The target was the HPr-like protein Crh from Paenibacillus.

Target sequence: MEQTYTIQSELGIHVRPAKQIVEAAKKYPACSVFLEKDGKRVSVKSLVNVLTLGAKHGDTVTLITEGEQEAAVQDEIGAIFADIAGNHHAPGAGQ

Starting minibinder sequence: NLPGVSPAQMRRLQRILDRKADEMVRDLQRRYGPSDSNPEAVERVSARIVRMARRGLAALVRANQ

The predicted pose of the binder on its target:
Amino acid sequence: MEQTYTIQSELGIHVRPAKQIVEAAKKYPACSVFLEKDGKRVSVKSLVNVLTLGAKHGDTVTLITEGEQEAAVQDEIGAIFADIAGNHHAPGAGQ
Amino acid sequence: NLPGVSPAQMRRLQRILDRKADEMVRDLQRRYGPSDSNPEAVERVSARIVRMARRGLAALVRANQ
Repeated sequence: MEQTYTIQSELGIHVRPAKQIVEAAKKYPACSVFLEKDGKRVSVKSLVNVLTLGAKHGDTVTLITEGEQEAAVQDEIGAIFADIAGNHHAPGAGQ
Repeated sequence: NLPGVSPAQMRRLQRILDRKADEMVRDLQRRYGPSDSNPEAVERVSARIVRMARRGLAALVRANQ
């Protein structure tokens, strides 16, 4: 599965969201998880890989998942991208 | 893919770099908490991790020459 995000955060994908992405991806060892920017694809199961991708404010990145629970991984990591910009909204569960 | 670097060498370097990066993130959280209350510190740690990774890769390439 593939989904594309535009980075809204002025800090880009910095250490805190990068750590969240890595931890989410590591929960699913039977799913391959990649980020792609400008033709460069890196596994997001490494914090260093995510940071060295160099995703900045305004960049477009593609989240690629292949394997078991790929839709759940897309949803969990996609929520992290929505949160990076500081546009965090209460989850639809009414919390 | 780096010239003269095997996949096994790359995996080992990546594990070392990720372990060091995790330590740096833990230190950031200990000093400033889990929030982004100090964006300059967040940027500095992010930049330090990227520089560390670039230096580690360069050193691995040199060692294989």

All structures and binding effects described here are computed estimates and would have to be confirmed by experiment.

The first trial combined the binder edits D36->L and S46->W, after which predicted binding deteriorated. In the binder's loop, D36 had formed a hydrogen bond with target H14 and a salt bridge with target R16; leucine simply lay against R16. On the second helix, tryptophan gave up the serine's hydrogen bond to the backbone of target V15, instead contacting target I13, H14, L51 and K56 and bonding to the backbone of L51. The cost could not be divided between the edits, and the starting design remained the current lead.

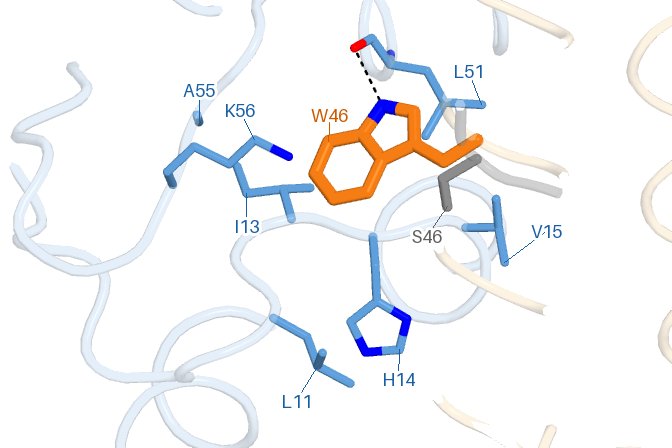
The S46->W edit, with the old side chain in gray, the new one in orange, and target L11, I13, H14, V15, L51, A55 and K56 in blue. In every panel, a dashed line is a polar contact in that particular model; some don't hold up in repeat predictions, and the text doesn't count them.

D36->M, tried alone, likely made the design a tighter binder than the current lead. Methionine kept the contact with target R16 but lost the salt bridge and the hydrogen bond to target H14. Those polar interactions may have barely repaid the cost of stripping water from aspartate, whereas a flexible nonpolar chain can lie along an arginine cheaply. Elsewhere, binder V42 gained contact with target V15 as binder V25 lost it. The edit was carried forward.

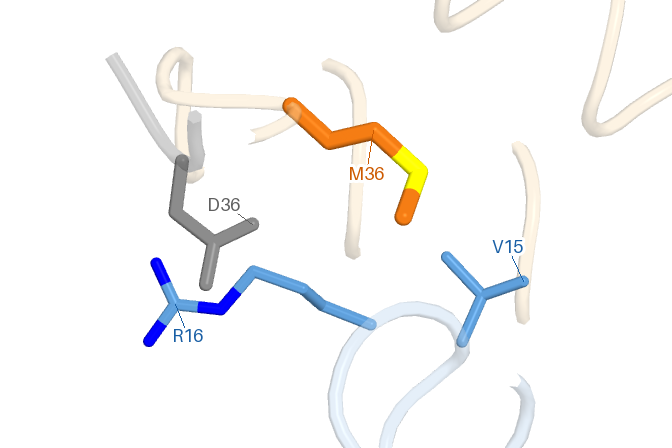
The D36->M edit beside target V15 and R16, with the old binder laid onto the new pose.

With A21->Y and M36->W introduced, the predicted affinity fell sharply. A21, on the binder's first helix, had only grazed target L47 and V48, while M36 had rested against target R16. The variant could not be placed reliably on the target, so there were no new contacts to interpret. Crowding by either aromatic ring was plausible, and neither edit was kept.

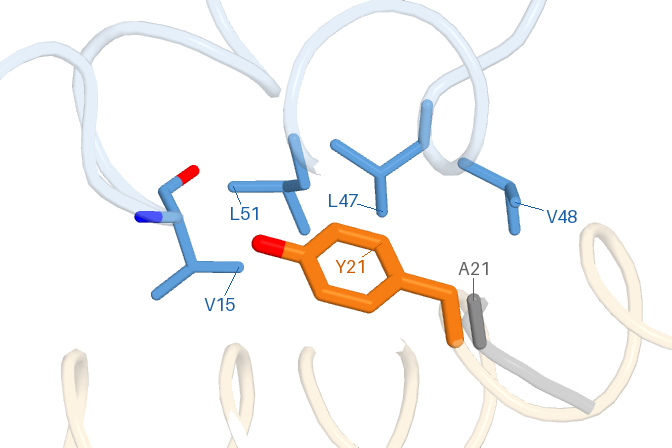
The A21->Y edit near target V15, L47, V48 and L51, with the variant laid onto the earlier design's pose.

Modelled binding after S35->D and L57->F improved. Binder S35 had been only marginally in contact with target R16, whereas D35 formed a hydrogen bond to it through its own backbone; a negative charge near the arginine may also have helped. Neither leucine nor phenylalanine at binder position 57 touched the target consistently in this comparison. Contact with target V48 passed from binder L17 to D18. Neither edit could be credited alone, and both joined D36->M in the current lead.

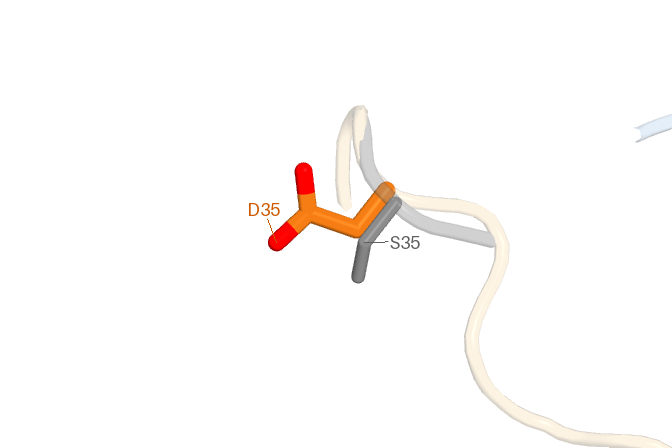
The S35->D edit, with no target residue close enough to be drawn.

A21->L likely made the design a far looser binder than the current lead. Where alanine had sat lightly beside target L47 and V48, leucine yielded no dependable model of the complex. Leucine would ordinarily suit such hydrophobic neighbours, so the result suggested that this position had room for little more than a methyl group.

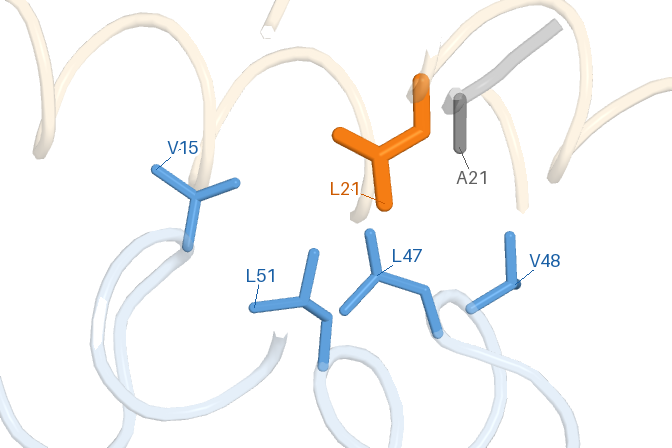
The A21->L edit with target V15, L47, V48 and L51.

With I49->Y introduced on the binder's second helix, the computed affinity fell steeply. Isoleucine had rested against target L51, and tyrosine reached V48 as well. Other contacts shifted: binder R54 gained a hydrogen bond to the backbone of target T52, but binder Q14 lost its bond to target S46, and binder V42 left target H14. The large ring may have been accommodated only by disturbing the fit elsewhere.

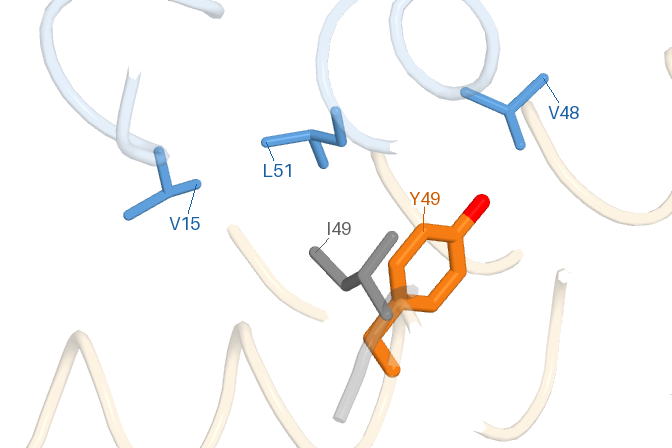
The I49->Y edit with target V15, V48 and L51.

Predicted binding after the binder edit S46->K deteriorated. Serine had touched target H14 and formed a hydrogen bond to the backbone of V15. Lysine bonded instead to the backbone of target L11 and I13, laying its chain against V15 and L51. As with tryptophan, the new partners apparently did not replace what a short hydroxyl side chain offered at close range.

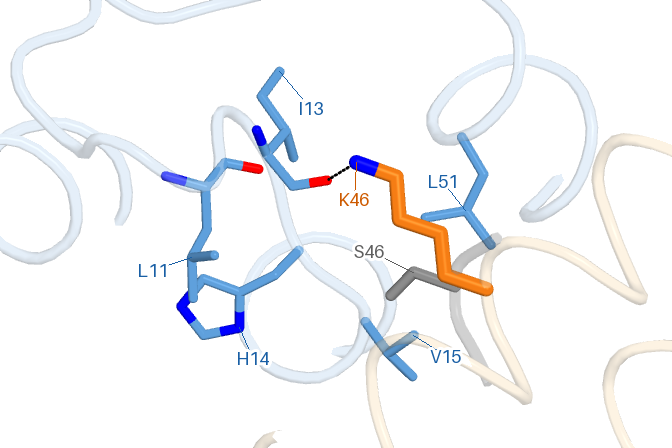
The S46->K edit with target L11, I13, H14, V15 and L51.

Together, A21->Y and I49->W were predicted to give a much looser binder than the current lead. The binder adopted a different pose: Y21 formed a hydrogen bond to the backbone of target L51, and position 49 moved from target L51 to L11. These contacts therefore belonged to another arrangement, perhaps because the original could not house the rings. Both positions had already responded badly to single enlargements.

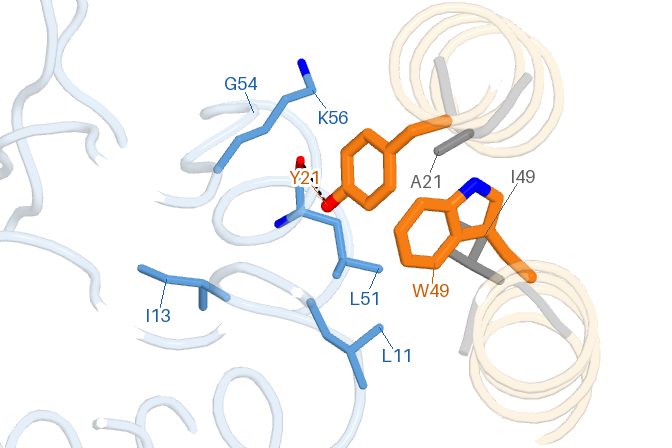
The A21->Y and I49->W edits with target L11, I13, L51, G54 and K56, the old binder laid onto the new pose.

With S46->V introduced into the binder, the expected affinity fell a long way. Valine only brushed target V15 and L51, and both the contact with target H14 and the hydrogen bond to the V15 backbone disappeared. Because valine is compact but has no hydroxyl, bulk alone seemed an incomplete explanation at this position. Valine, lysine and tryptophan had all forfeited the same backbone bond.

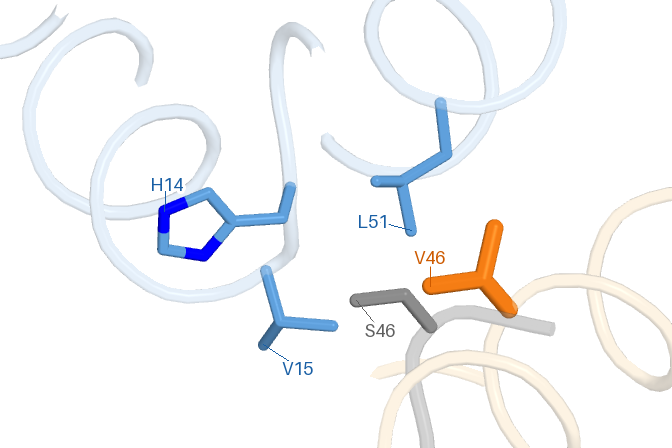
The S46->V edit with target H14, V15 and L51.

Computed binding after V42->M and I49->L deteriorated greatly. Methionine retained the valine's contacts with target H14 and V15 and added R16, while leucine met target L51 as isoleucine had. Binder L17 replaced D18 against target V48. These modest differences did not explain so large a loss, and the trial did not separate the edits.

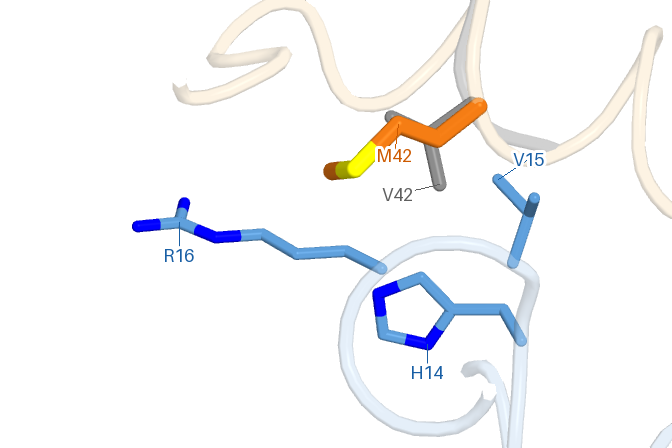
The V42->M edit with target H14, V15 and R16.

E43->A likely made the design a tighter binder than the current lead. On the second helix, glutamate had leaned against target L11, which alanine scarcely reached, and binder V42 also lost its contact with target V15. Added contact was therefore not the explanation. One reading was that a carboxylate had been unfavourable beside the hydrophobic leucine. The edit was carried forward with D36->M, S35->D and L57->F.

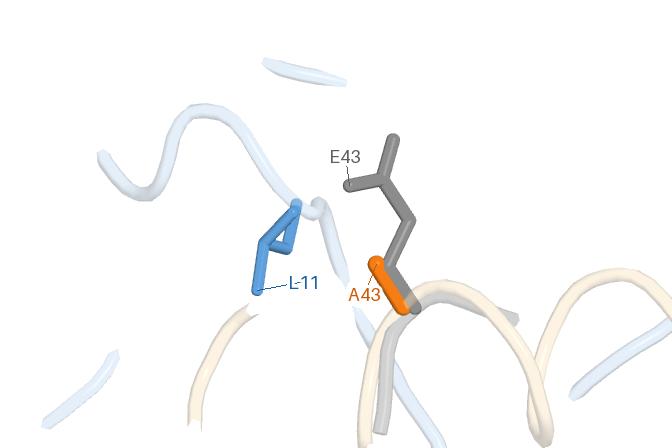
The E43->A edit with target L11.

With A21->I introduced, the predicted affinity dropped markedly. Isoleucine pressed against target L47 and V48, which alanine had only skimmed, and binder D18 lost its nonpolar contact with V48. Taken with the leucine and tyrosine variants, this suggested that a small residue here let the first helix approach closely enough to seat its neighbours.

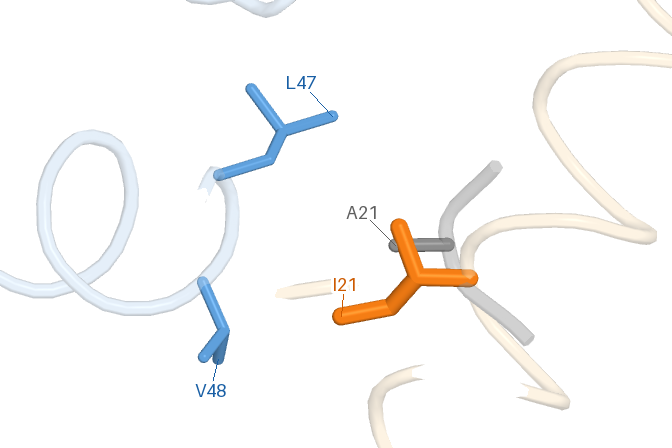
The A21->I edit with target L47 and V48.

Modelled binding after I49->M deteriorated severely. Methionine extended beyond target L51 to V15 and L47, but binder D18 and F57 no longer nestled against target V48, which met binder L17 instead. Every replacement tried for I49, alone or paired, had now accompanied a large loss, suggesting that isoleucine's compact, beta-branched shape mattered more than reach or hydrophobicity.

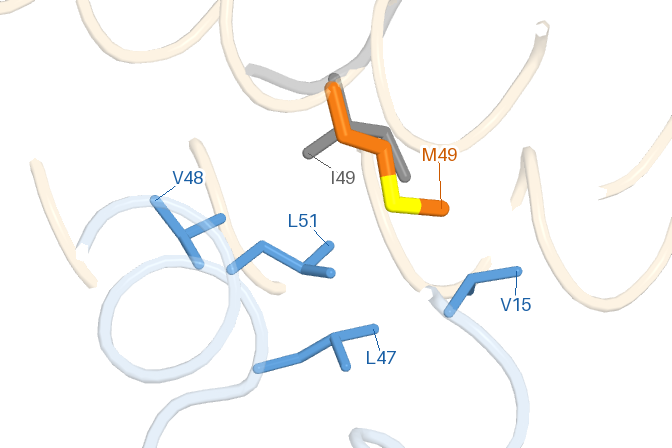
The I49->M edit with target V15, L47, V48 and L51.

A43->M likely left the binder neither tighter nor looser than the current lead. Methionine restored a full contact with target L11 and added H14, while binder V25 and M36 gained contact with target K19. That a long neutral chain did as well as alanine supported the idea that glutamate's drawback had been its charge. Alanine was retained.

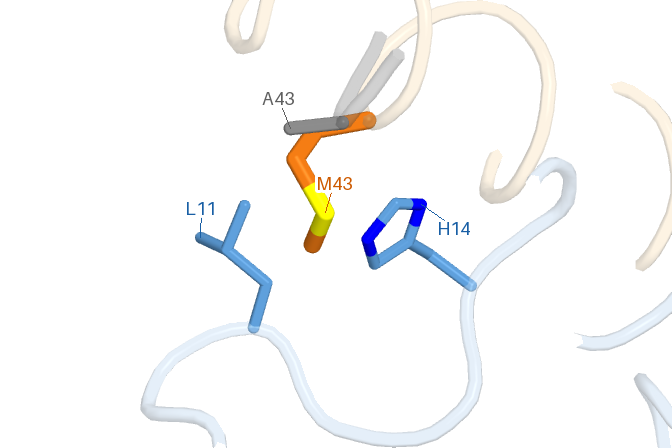
The A43->M edit with target L11 and H14.

With D18->Q introduced on the first helix, the computed affinity fell heavily. Aspartate had formed hydrogen bonds to target S46 and the backbone of L47 and V48, while lying against S46 and V48. Glutamine kept only the bonds to S46 and L47, and the salt bridge from binder D22 to target K19 was lost. A short carboxylate suits the exposed backbone amides at the start of a helix, and the longer, neutral glutamine probably capped this target helix less well.

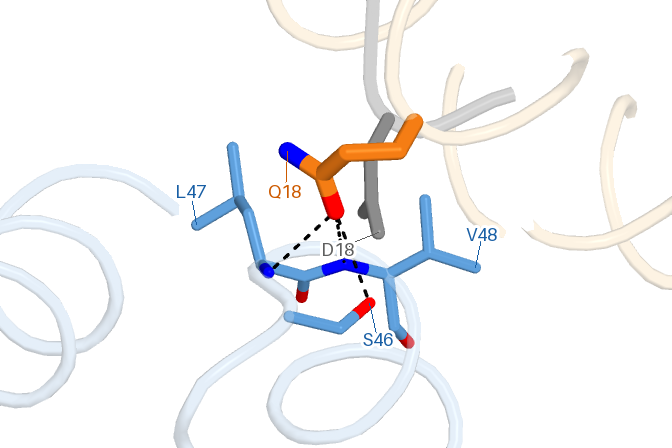
The D18->Q edit with target S46, L47 and V48.

Predicted binding after P39->I remained comparable. Proline had made only glancing contact with target L11, whereas isoleucine settled against both L11 and H88. Binder V25 gained contact with target K19, but binder D22 lost its salt bridge to that residue. The gains and losses may have cancelled, or each may have mattered little. The current lead kept its proline.

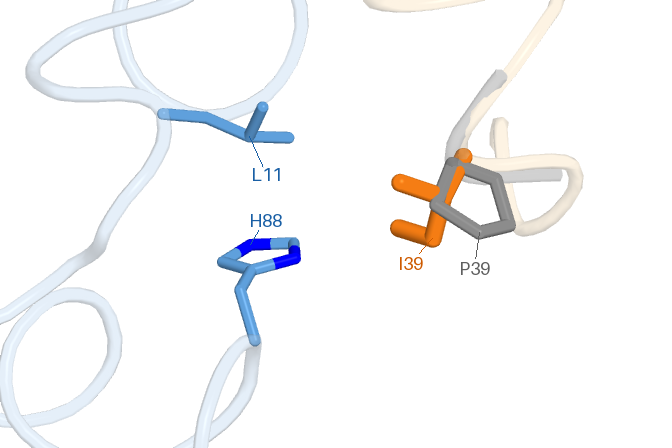
The P39->I edit with target L11 and H88.

The binder edits S46->K and V50->I together likely gave a far looser binder than the current lead. Serine had engaged target H14 and the V15 backbone, and valine had lain against target L51, but no trustworthy pose emerged for the variant. Lysine alone had been less damaging in an earlier lead, so the extra bulk at position 50 may have compounded the loss, although V50->I was never tried alone.

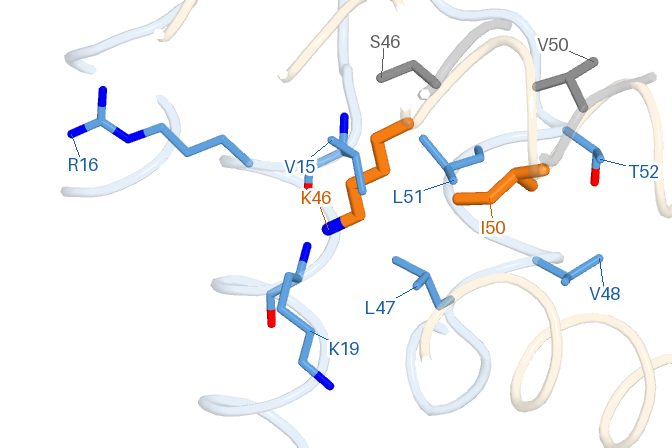
The S46->K and V50->I edits with target V15, R16, K19, L47, V48, L51 and T52, the variant laid onto the earlier design's pose.

The best design overall carried S35->D, D36->M, E43->A and L57->F. It was predicted to bind far better than the starting design, and its interface was modelled with confidence.

Final sequence: NLPGVSPAQMRRLQRILDRKADEMVRDLQRRYGPDMSNPEAVARVSARIVRMARRGFAALVRANQ

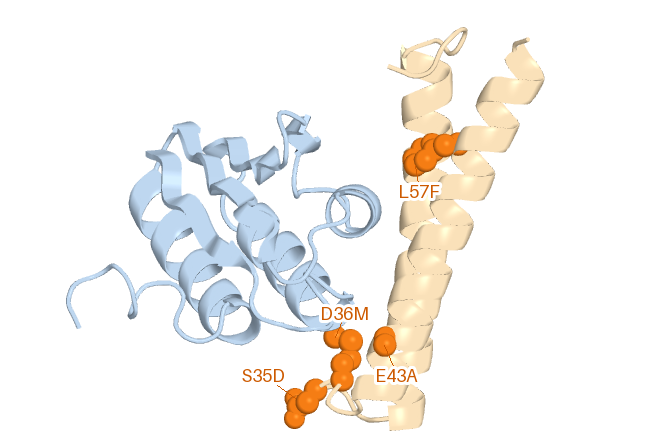
The whole final complex, with the target in pale blue, the binder in pale orange and the side chains that differ from the start as orange spheres.

On the binder's first helix, the predictions favored aspartate at position 18, bonded to target S46 and the backbone of L47 and V48, and a residue as small as alanine at 21. Binder Q14 added a hydrogen bond to target N49, and D22 a salt bridge to target K19, though neither was varied. In the loop, they favored methionine at 36 against target R16. The backbone of binder D35 also bonded to that arginine, but this residue was tested only together with F57, which lay against target V48 in the final model.

On the second helix, the predictions favored serine at 46, bonded to the backbone of target V15, isoleucine at 49 against target L51, and an uncharged residue at 43 near target L11. Binder V42 and V50 completed the surface against target H14 and L51, respectively. The changes to avoid were enlarging binder position 21 and replacing binder D18, S46 or I49, even with side chains that touched more of the target. Larger hydrophobic residues at binder positions 39 and 43 were tolerated but brought no predicted gain.